# A minibinder against a plant metallo-beta-lactamase domain-containing protein

The starting design was an 83-residue minibinder that laid its first strand along a strand of the target, with two helices and their neighboring loops completing the interface. The target was a metallo-beta-lactamase domain-containing protein from Mesangiospermae, possibly just one domain of it.

Target sequence: QVIPLPVWHGQGYRSLGFRFGDICYISDVSDIPDETYKLLEDCQLLILDALRPDRSSSTHFGLPRALEEVRKIKPKRTLFTG

Starting binder: QFPFPLGSSPPKLAEYAEDGDLPAYLLEVYDPKTNLVHTTIYIFDENANIIRERTFTVPADDIVEYFEKLREILIEEGLLDPN

Structure prediction before any mutation:
């Protein structure tokens, strides 16, 4: 029922997002591995880390990078968290 | 394992609503003394004003309960289709 979504949380450190049916939840993310995008296909609601409004940190997306990822993933709706 | 940040202040919501495309924002706070995660969902109008706050609390190791409660609230708010 819950599908783990591998992501990077800083250089060399892995973290997990989670997919629950139509909902994909990714916090604590600095980068998304190419293979993880396959698990994000057909996402209706993406809840995505956007800790800072102006730029990413080494361990978290800021809003500009989060918006880039939204444009790639094309979920029906996005909510941000941080 | 529950990937929530520790401690927080309210987010700077006006900065996120710059392009008018942000209907809600989620804030999760982990309390290590009780092992509970407190989630607040801020609901915005078109001008980035907060018009509602919804809250729920789940044990930190119960990701299924987290998503079940989150899904229920988002459906009630018209932010997620029930199907």

Nothing here was measured: structures and outcomes alike were computed predictions.

At the center, binder L26 paired backbones with target F80. The binder's first helix reached the target loop from A50 to P53, and its second helix covered a hydrophobic patch around target F18 and F20. Each round mutated the baseline, meaning the best binder so far.

## The helices and the flanking loops

Round 1 combined Q1→N with F67→Y. Binder Q1 only grazed target F18, whereas binder F67 sat among target F18, F20, I23 and Y25. With this pair, predicted binding went down, and the baseline stood. The variant could not be placed reliably. A hydroxyl may be costly to bury in that greasy patch, but the two mutations were not separated.

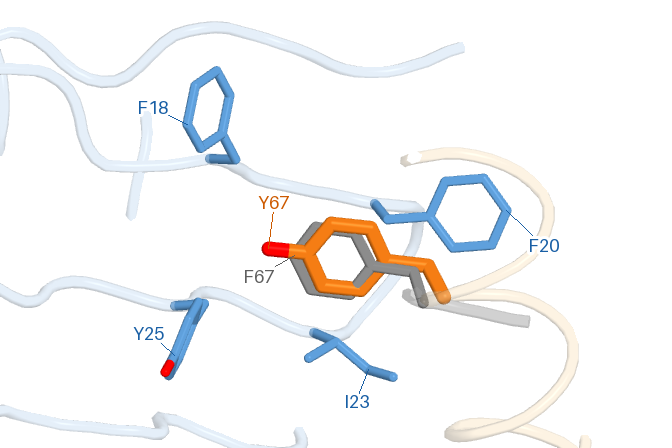
Binder F67→Y beside target F18, F20, I23 and Y25, with the old side chain gray, the new one orange and target residues blue. Here and below, any dashes link polar atoms that lie close in one sampled model; the text goes by what most predictions agree on, which may be fewer bonds.

Round 2 made Y16→I and L79→I. Binder Y16 hydrogen-bonded to the backbone of target A50 and L51 and touched target A50, P53 and L63, while binder L79 held target R77 through packing and a backbone hydrogen bond. With both applied, contact with the target was predicted to persist about unchanged, and neither was kept. Binder I16 lay against target L63 and F80, I79 retained the backbone bond, and binder D21 gained a salt bridge to target R77. The new contacts may have offset the lost ones.

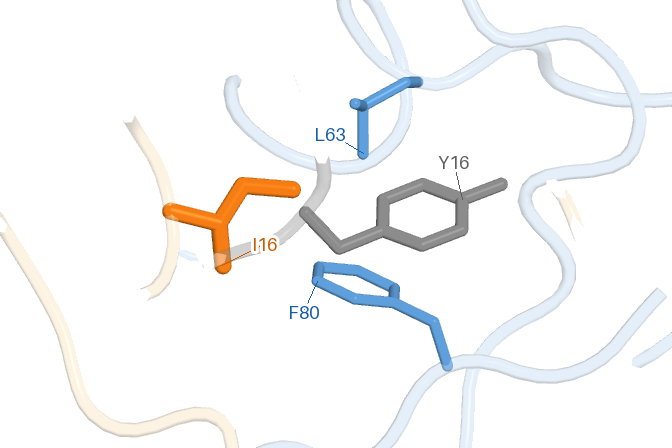
Binder Y16→I with target L63 and F80, the old binder laid onto the new pose.

Round 3 paired E28→I with L79→Y. Binder E28 hydrogen-bonded to target Y25 and T81, and binder L79 leaned on target R77. The variant was expected to bind far less tightly and was dropped. It had no dependable placement. Isoleucine cannot replace glutamate's side-chain hydrogen bonds, though the bulky tyrosine could equally have been responsible.

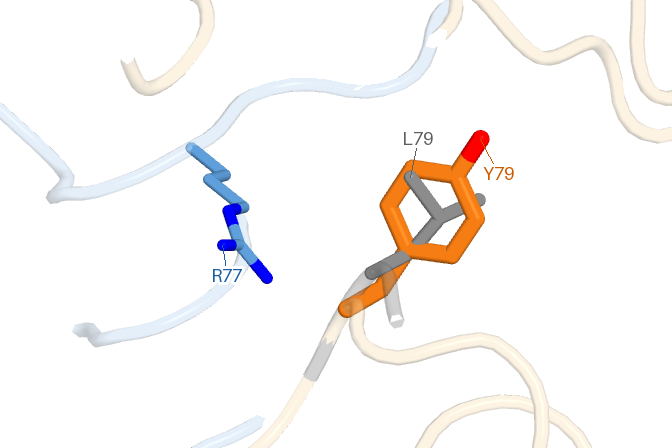
Binder L79→Y beside target R77.

Round 4 tried E15→I in the first helix, where the glutamate rested on target P53. This binder was predicted to bind less avidly than the baseline and was set aside. No trustworthy pose emerged, and the old contact does little to explain the result.

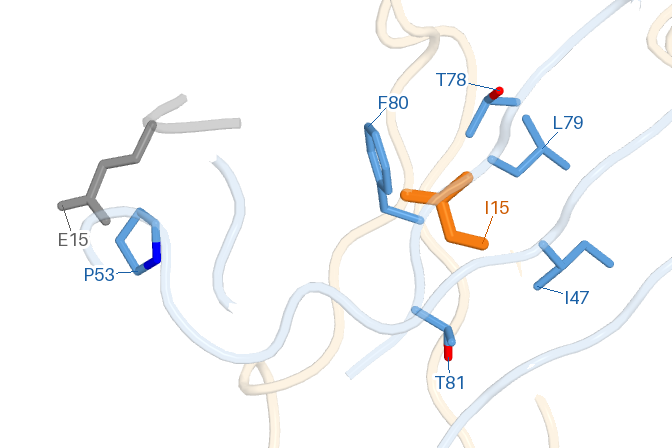
Binder E15→I laid onto the earlier design's pose, with target I47, P53, T78, L79, F80 and T81.

Round 5 made A24→Q in the binder's first strand, where alanine touched target L79. Predicted affinity stayed roughly put, and the alanine remained. In a shifted pose, Q24 still touched target L79 and paired backbones with target T78 and F80, but binder E28 lost its hydrogen bond to target T81. The longer side chain apparently fitted without offering a net gain.

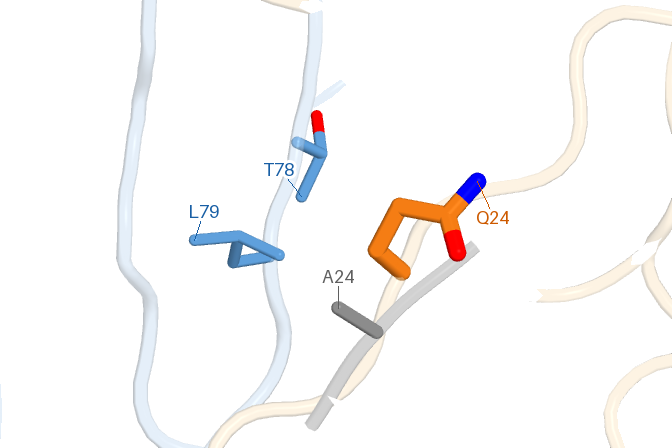
Binder A24→Q with target T78 and L79.

Round 6 introduced A17→L in the first helix, at a position with no consistent target contact. The expected effect on affinity was beneficial, and this became the baseline. L17 reached target F80 and binder D21 formed a salt bridge with target R77, although binder Y16 left target P53. Leucine probably supplied hydrophobic contact with a ring that alanine was too short to reach.

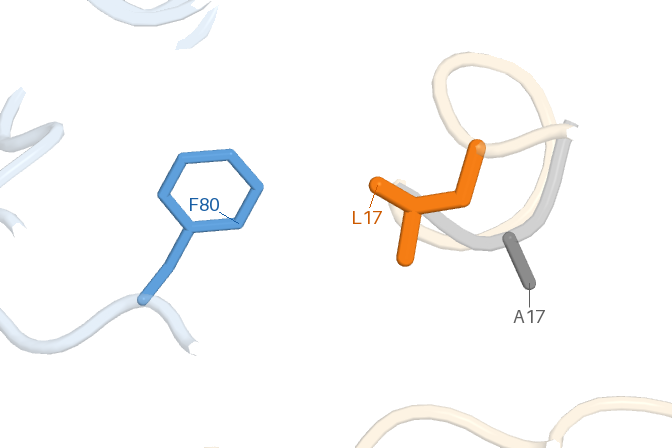
Binder A17→L with target F80, the old binder laid onto the new pose.

Round 7 combined D21→G with I63→L. Binder D21, in the loop before the first strand, made that salt bridge to target R77, and binder I63, in the second helix, touched target V2 and F18. Predicted binding went up sharply, and both mutations joined A17→L in the baseline.

Binder L63 kept the same partners, while G21 only brushed target R77 and T78. The pose, however, moved. Binder L6 settled on target L63 and F80, and binder K12 reached target L63, while binder L17 left target F80 and binder Y16 left target L63. Glycine's backbone freedom may have let the binder reseat itself, but neither mutation was tested alone, so the credit belongs to the pair.

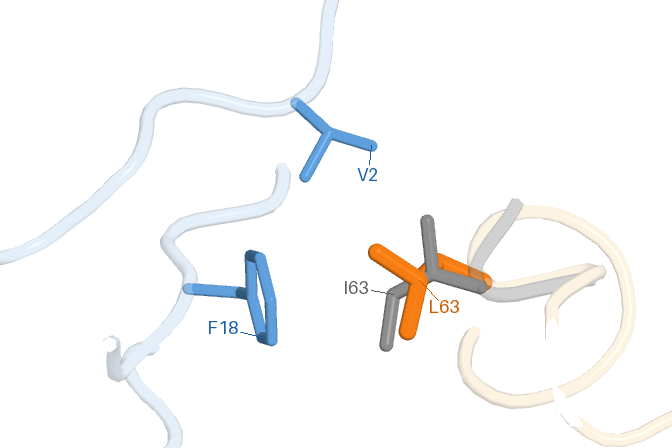
Binder I63→L against target V2 and F18.

Round 8 made L80→R near the binder's C-terminus, where leucine lay against target L45. Contact with the target was predicted to weaken greatly, so the leucine stayed. No reliable pose was found. A charged side chain was probably a poor partner for this nonpolar spot.

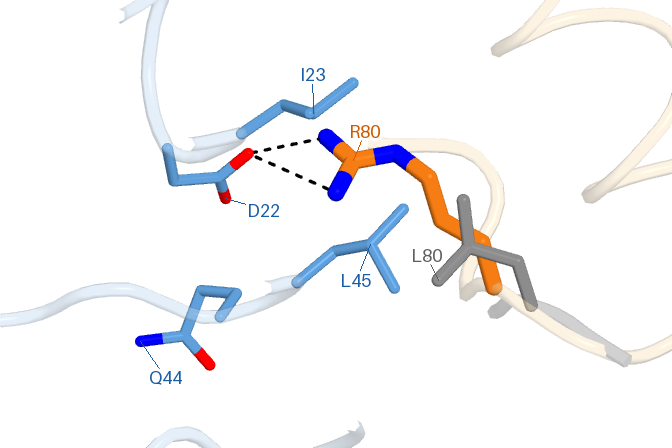
Binder L80→R with target D22, I23, Q44 and L45.

## The central strand and the loop leading into it

Round 9 paired A24→P with L79→N. Binder A24 now only skimmed target L79 and F80, and binder L79 made a backbone hydrogen bond to target R77. The variant was expected to bind much less tightly and was discarded. P24 touched target L79 and N79 kept the bond, but the pose shifted, taking binder L6 and K12 off target L63. Since glutamine had been tolerated at binder position 24 in the earlier baseline, proline's constraint on the strand is a plausible cause, though asparagine may have contributed.

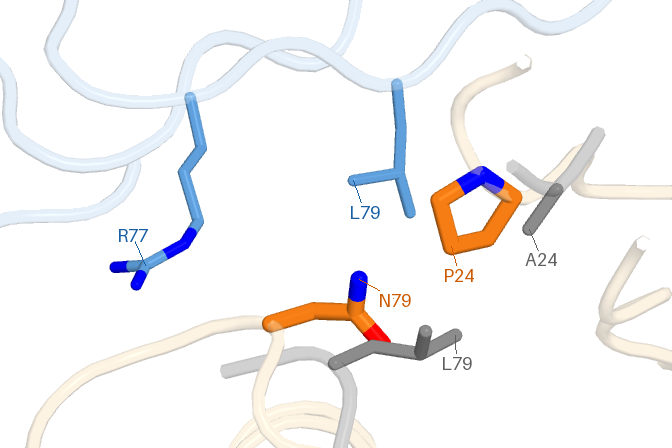
Binder A24→P and L79→N with target R77 and L79.

Round 10 tried L26→W. Binder L26 nestled against target L79 and T81, and its backbone hydrogen-bonded to target F80, T81 and G82. The mutant was predicted to bind far less avidly than the baseline, which was retained. It could not be positioned with any certainty. The indole may have been too large to fit while the strands stayed paired.

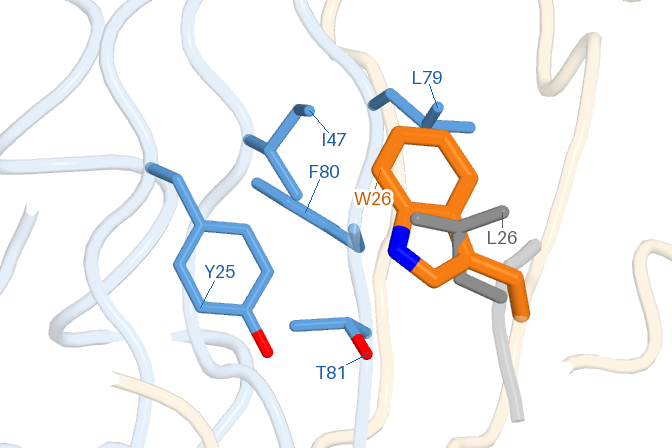
Binder L26→W laid onto the earlier design's pose, with target Y25, I47, L79, F80 and T81.

Round 11 made G21→P, replacing the glycine that lightly touched target R77 and T78. Predicted affinity decreased steeply, and glycine was kept. P21 found no lasting contact, and in the altered pose binder P5 left target P53 while binder L6 left target L63 and F80. Glycine reaches backbone angles that are harder for aspartate and closed to proline, which could account for how all three fared here.

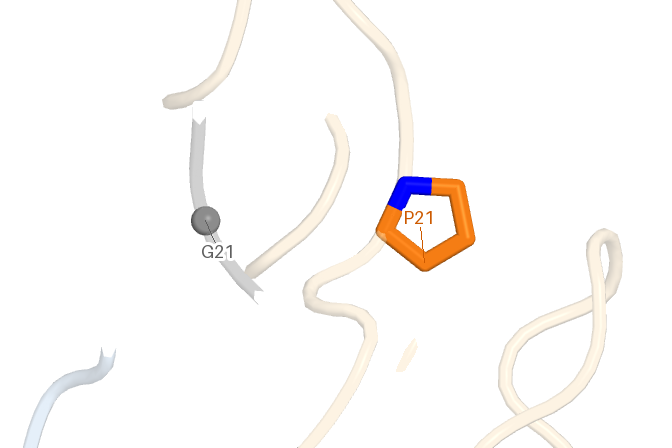
Binder G21→P, the old binder laid onto the new pose, with no target residue near enough to draw.

Round 12 combined L22→P with Y25→W. Binder L22 touched target L45 and R77 and paired backbones with target T78. Binder Y25 lay on target F80 and T81 and hydrogen-bonded to the backbone of target A50 and G82. The expected effect on affinity was strongly detrimental, and neither mutation went forward. As the pose shifted, P22 moved to target F80 and lost the pairing, while W25 kept its packing but lost the bond to target A50. Proline lacks an amide hydrogen and tryptophan lacks a hydroxyl, so either could have mattered.

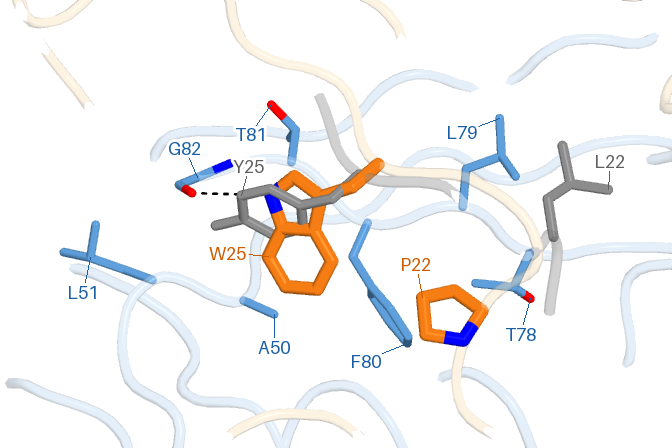
Binder Y25→W and L22→P with target A50, L51, T78, L79, F80, T81 and G82.

Round 13 made L26→V, shortening the side chain that met target L79 and T81. Predicted binding went down a long way, and the baseline held. V26 kept backbone bonds to target F80 and T81, but the pose moved, and both the packing and the bond to target G82 disappeared. Valine generally suits strands, so the likely problem was its shorter reach.

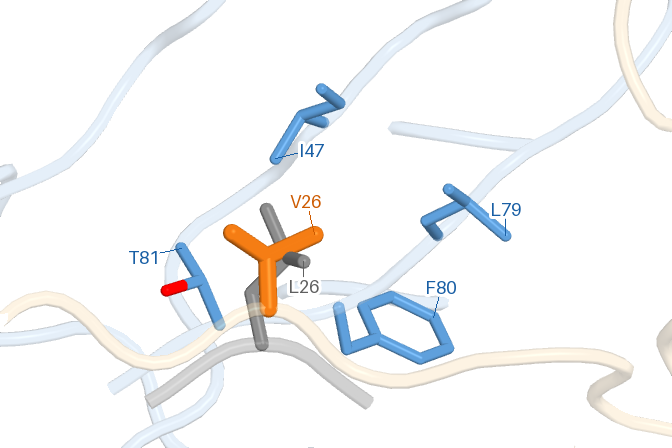
Binder L26→V with target I47, L79, F80 and T81.

Round 14 paired L26→F, at that same contact with target L79 and T81, with F67→L, where the ring covered target F18, F20, I23 and Y25. With both applied, the interaction was expected to weaken severely, and the pair was dropped. F26 touched target I47, L79 and T81 but no longer paired backbones with target F80 and G82, and binder L67 reached only target F20. Extra bulk may have pried at the strands while the smaller residue underfilled the patch, though their shares are unknown.

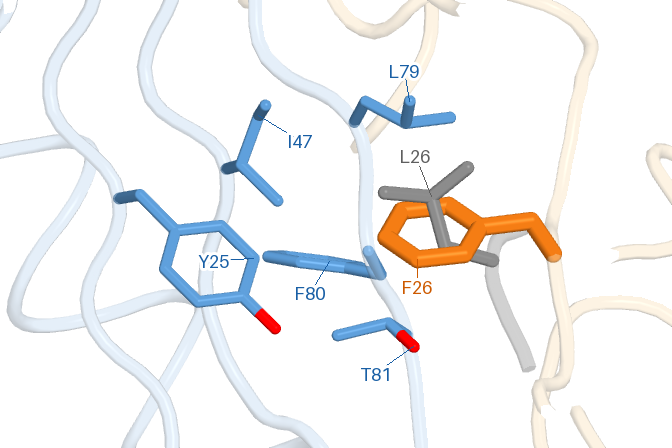
Binder L26→F with target Y25, I47, L79, F80 and T81.

Round 15 tried L22→R, at the loop leucine that touched target L45 and R77 and bonded to the backbone of target T78. This binder was predicted to bind much less avidly than the baseline and was not kept. R22 made no steady contact, and the binder shifted. Placing a positive charge between a target leucine and a target arginine was probably unfavorable and, as with proline, the backbone pairing was lost.

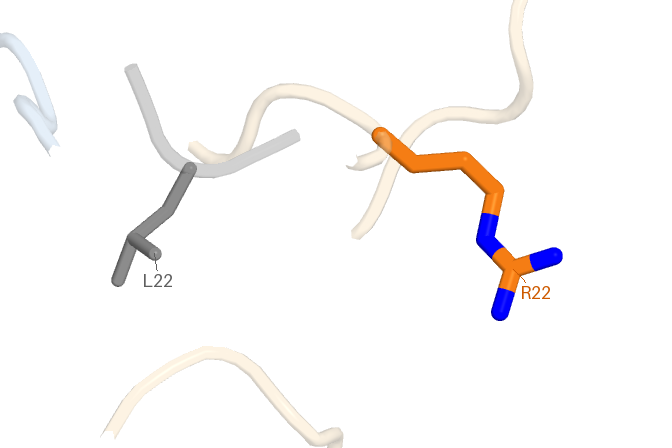
Binder L22→R, the old binder laid onto the new pose, with no target residue close enough to show.

Round 16 made Y25→G, removing the binder ring that lay on target F80 and T81 at a position bonded to target A50 and G82. Computed affinity decreased greatly, so tyrosine stayed. G25 held none of those contacts, and binder P5 and L6 lost their partners as the pose changed. Glycine probably both left a gap and loosened the strand.

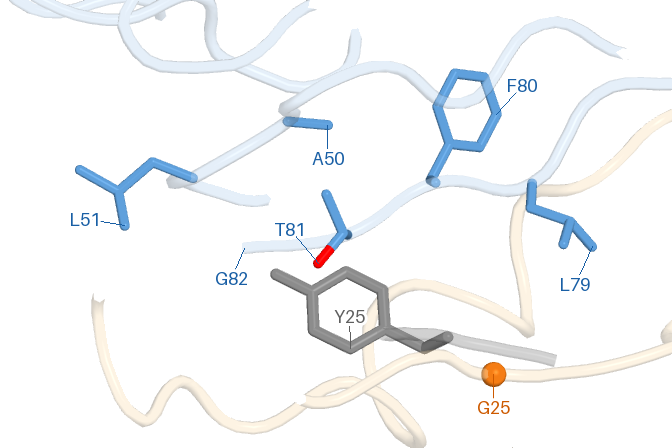
Binder Y25→G with target A50, L51, L79, F80, T81 and G82.

## The N-terminal loop

Round 17 combined S8→W with E28→L. Binder S8 just grazed target P53, and binder E28 touched and hydrogen-bonded to target Y25. The expected effect on affinity was detrimental, and the baseline was unchanged. W8 spread over target P53, L63 and F80, but binder P5 and L6 lost those very partners, and L28 made only glancing contact with target Y25 and T81. The tryptophan seems to have replaced existing packing while the leucine gave up a hydrogen bond, and neither can be blamed alone.

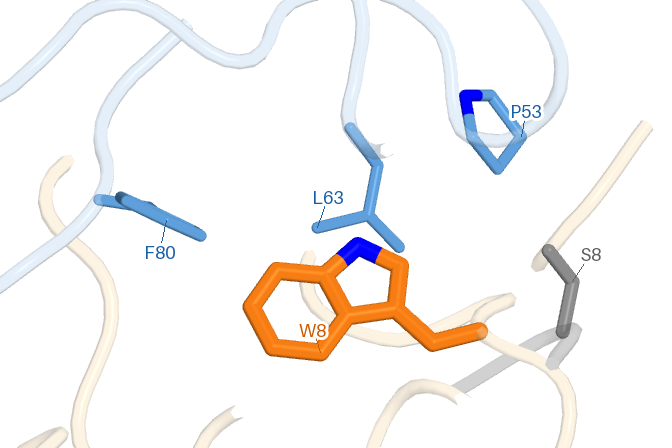
Binder S8→W with target P53, L63 and F80.

Round 18 made P5→R, where proline rested against target P53. Predicted binding fell sharply, and proline was retained. R5 formed a salt bridge with target D28, touched target L51 and H60, and hydrogen-bonded to that histidine. Yet the pose shifted, pulling binder L6 off target L63 and F80 and binder K12 off target L63. The new polar contacts apparently could not repay the lost packing.

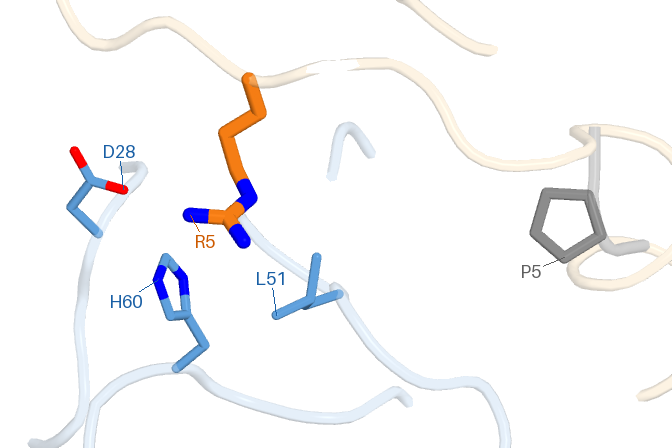
Binder P5→R with target D28, L51 and H60, the old binder laid onto the new pose.

## The whole interface

The best design came from round 7, carried A17→L, D21→G and I63→L, and was predicted to bind far better than the start, with a confidently modelled interface.

Final binder: QFPFPLGSSPPKLAEYLEDGGLPAYLLEVYDPKTNLVHTTIYIFDENANIIRERTFTVPADDLVEYFEKLREILIEEGLLDPN

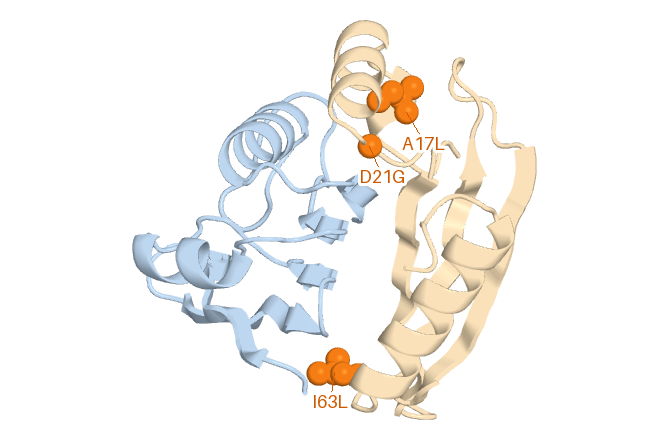
The final complex, with the target pale blue, the binder pale orange and side chains that differ from the start as orange spheres.

The predictions favor a binder that pairs backbones with target T78, F80 and G82 and supports that pairing with well-fitted side chains. Binder position 26 favors leucine over both smaller valine and larger tryptophan. Position 25 favors tyrosine, which combines packing with hydrogen bonding, and positions 22 and 80 favor leucine over arginine beside target L45. Glycine at binder position 21 and leucine at 63 are favored together. On the less direct evidence of paired mutations, binder F67 suits the patch around target F18 and F20, and binder E28 suits target Y25. Binder L17 helped when introduced, although its contact did not persist.

The predictions also favor keeping binder P5 on target P53 and binder L6 on target L63 and F80, contacts that repeatedly vanished in poorer variants, even after mutations far along the chain. They argue against new prolines in the binder's central strand or the loop before it, charges in place of its contacting leucines, and new contacts that displace packing already in place.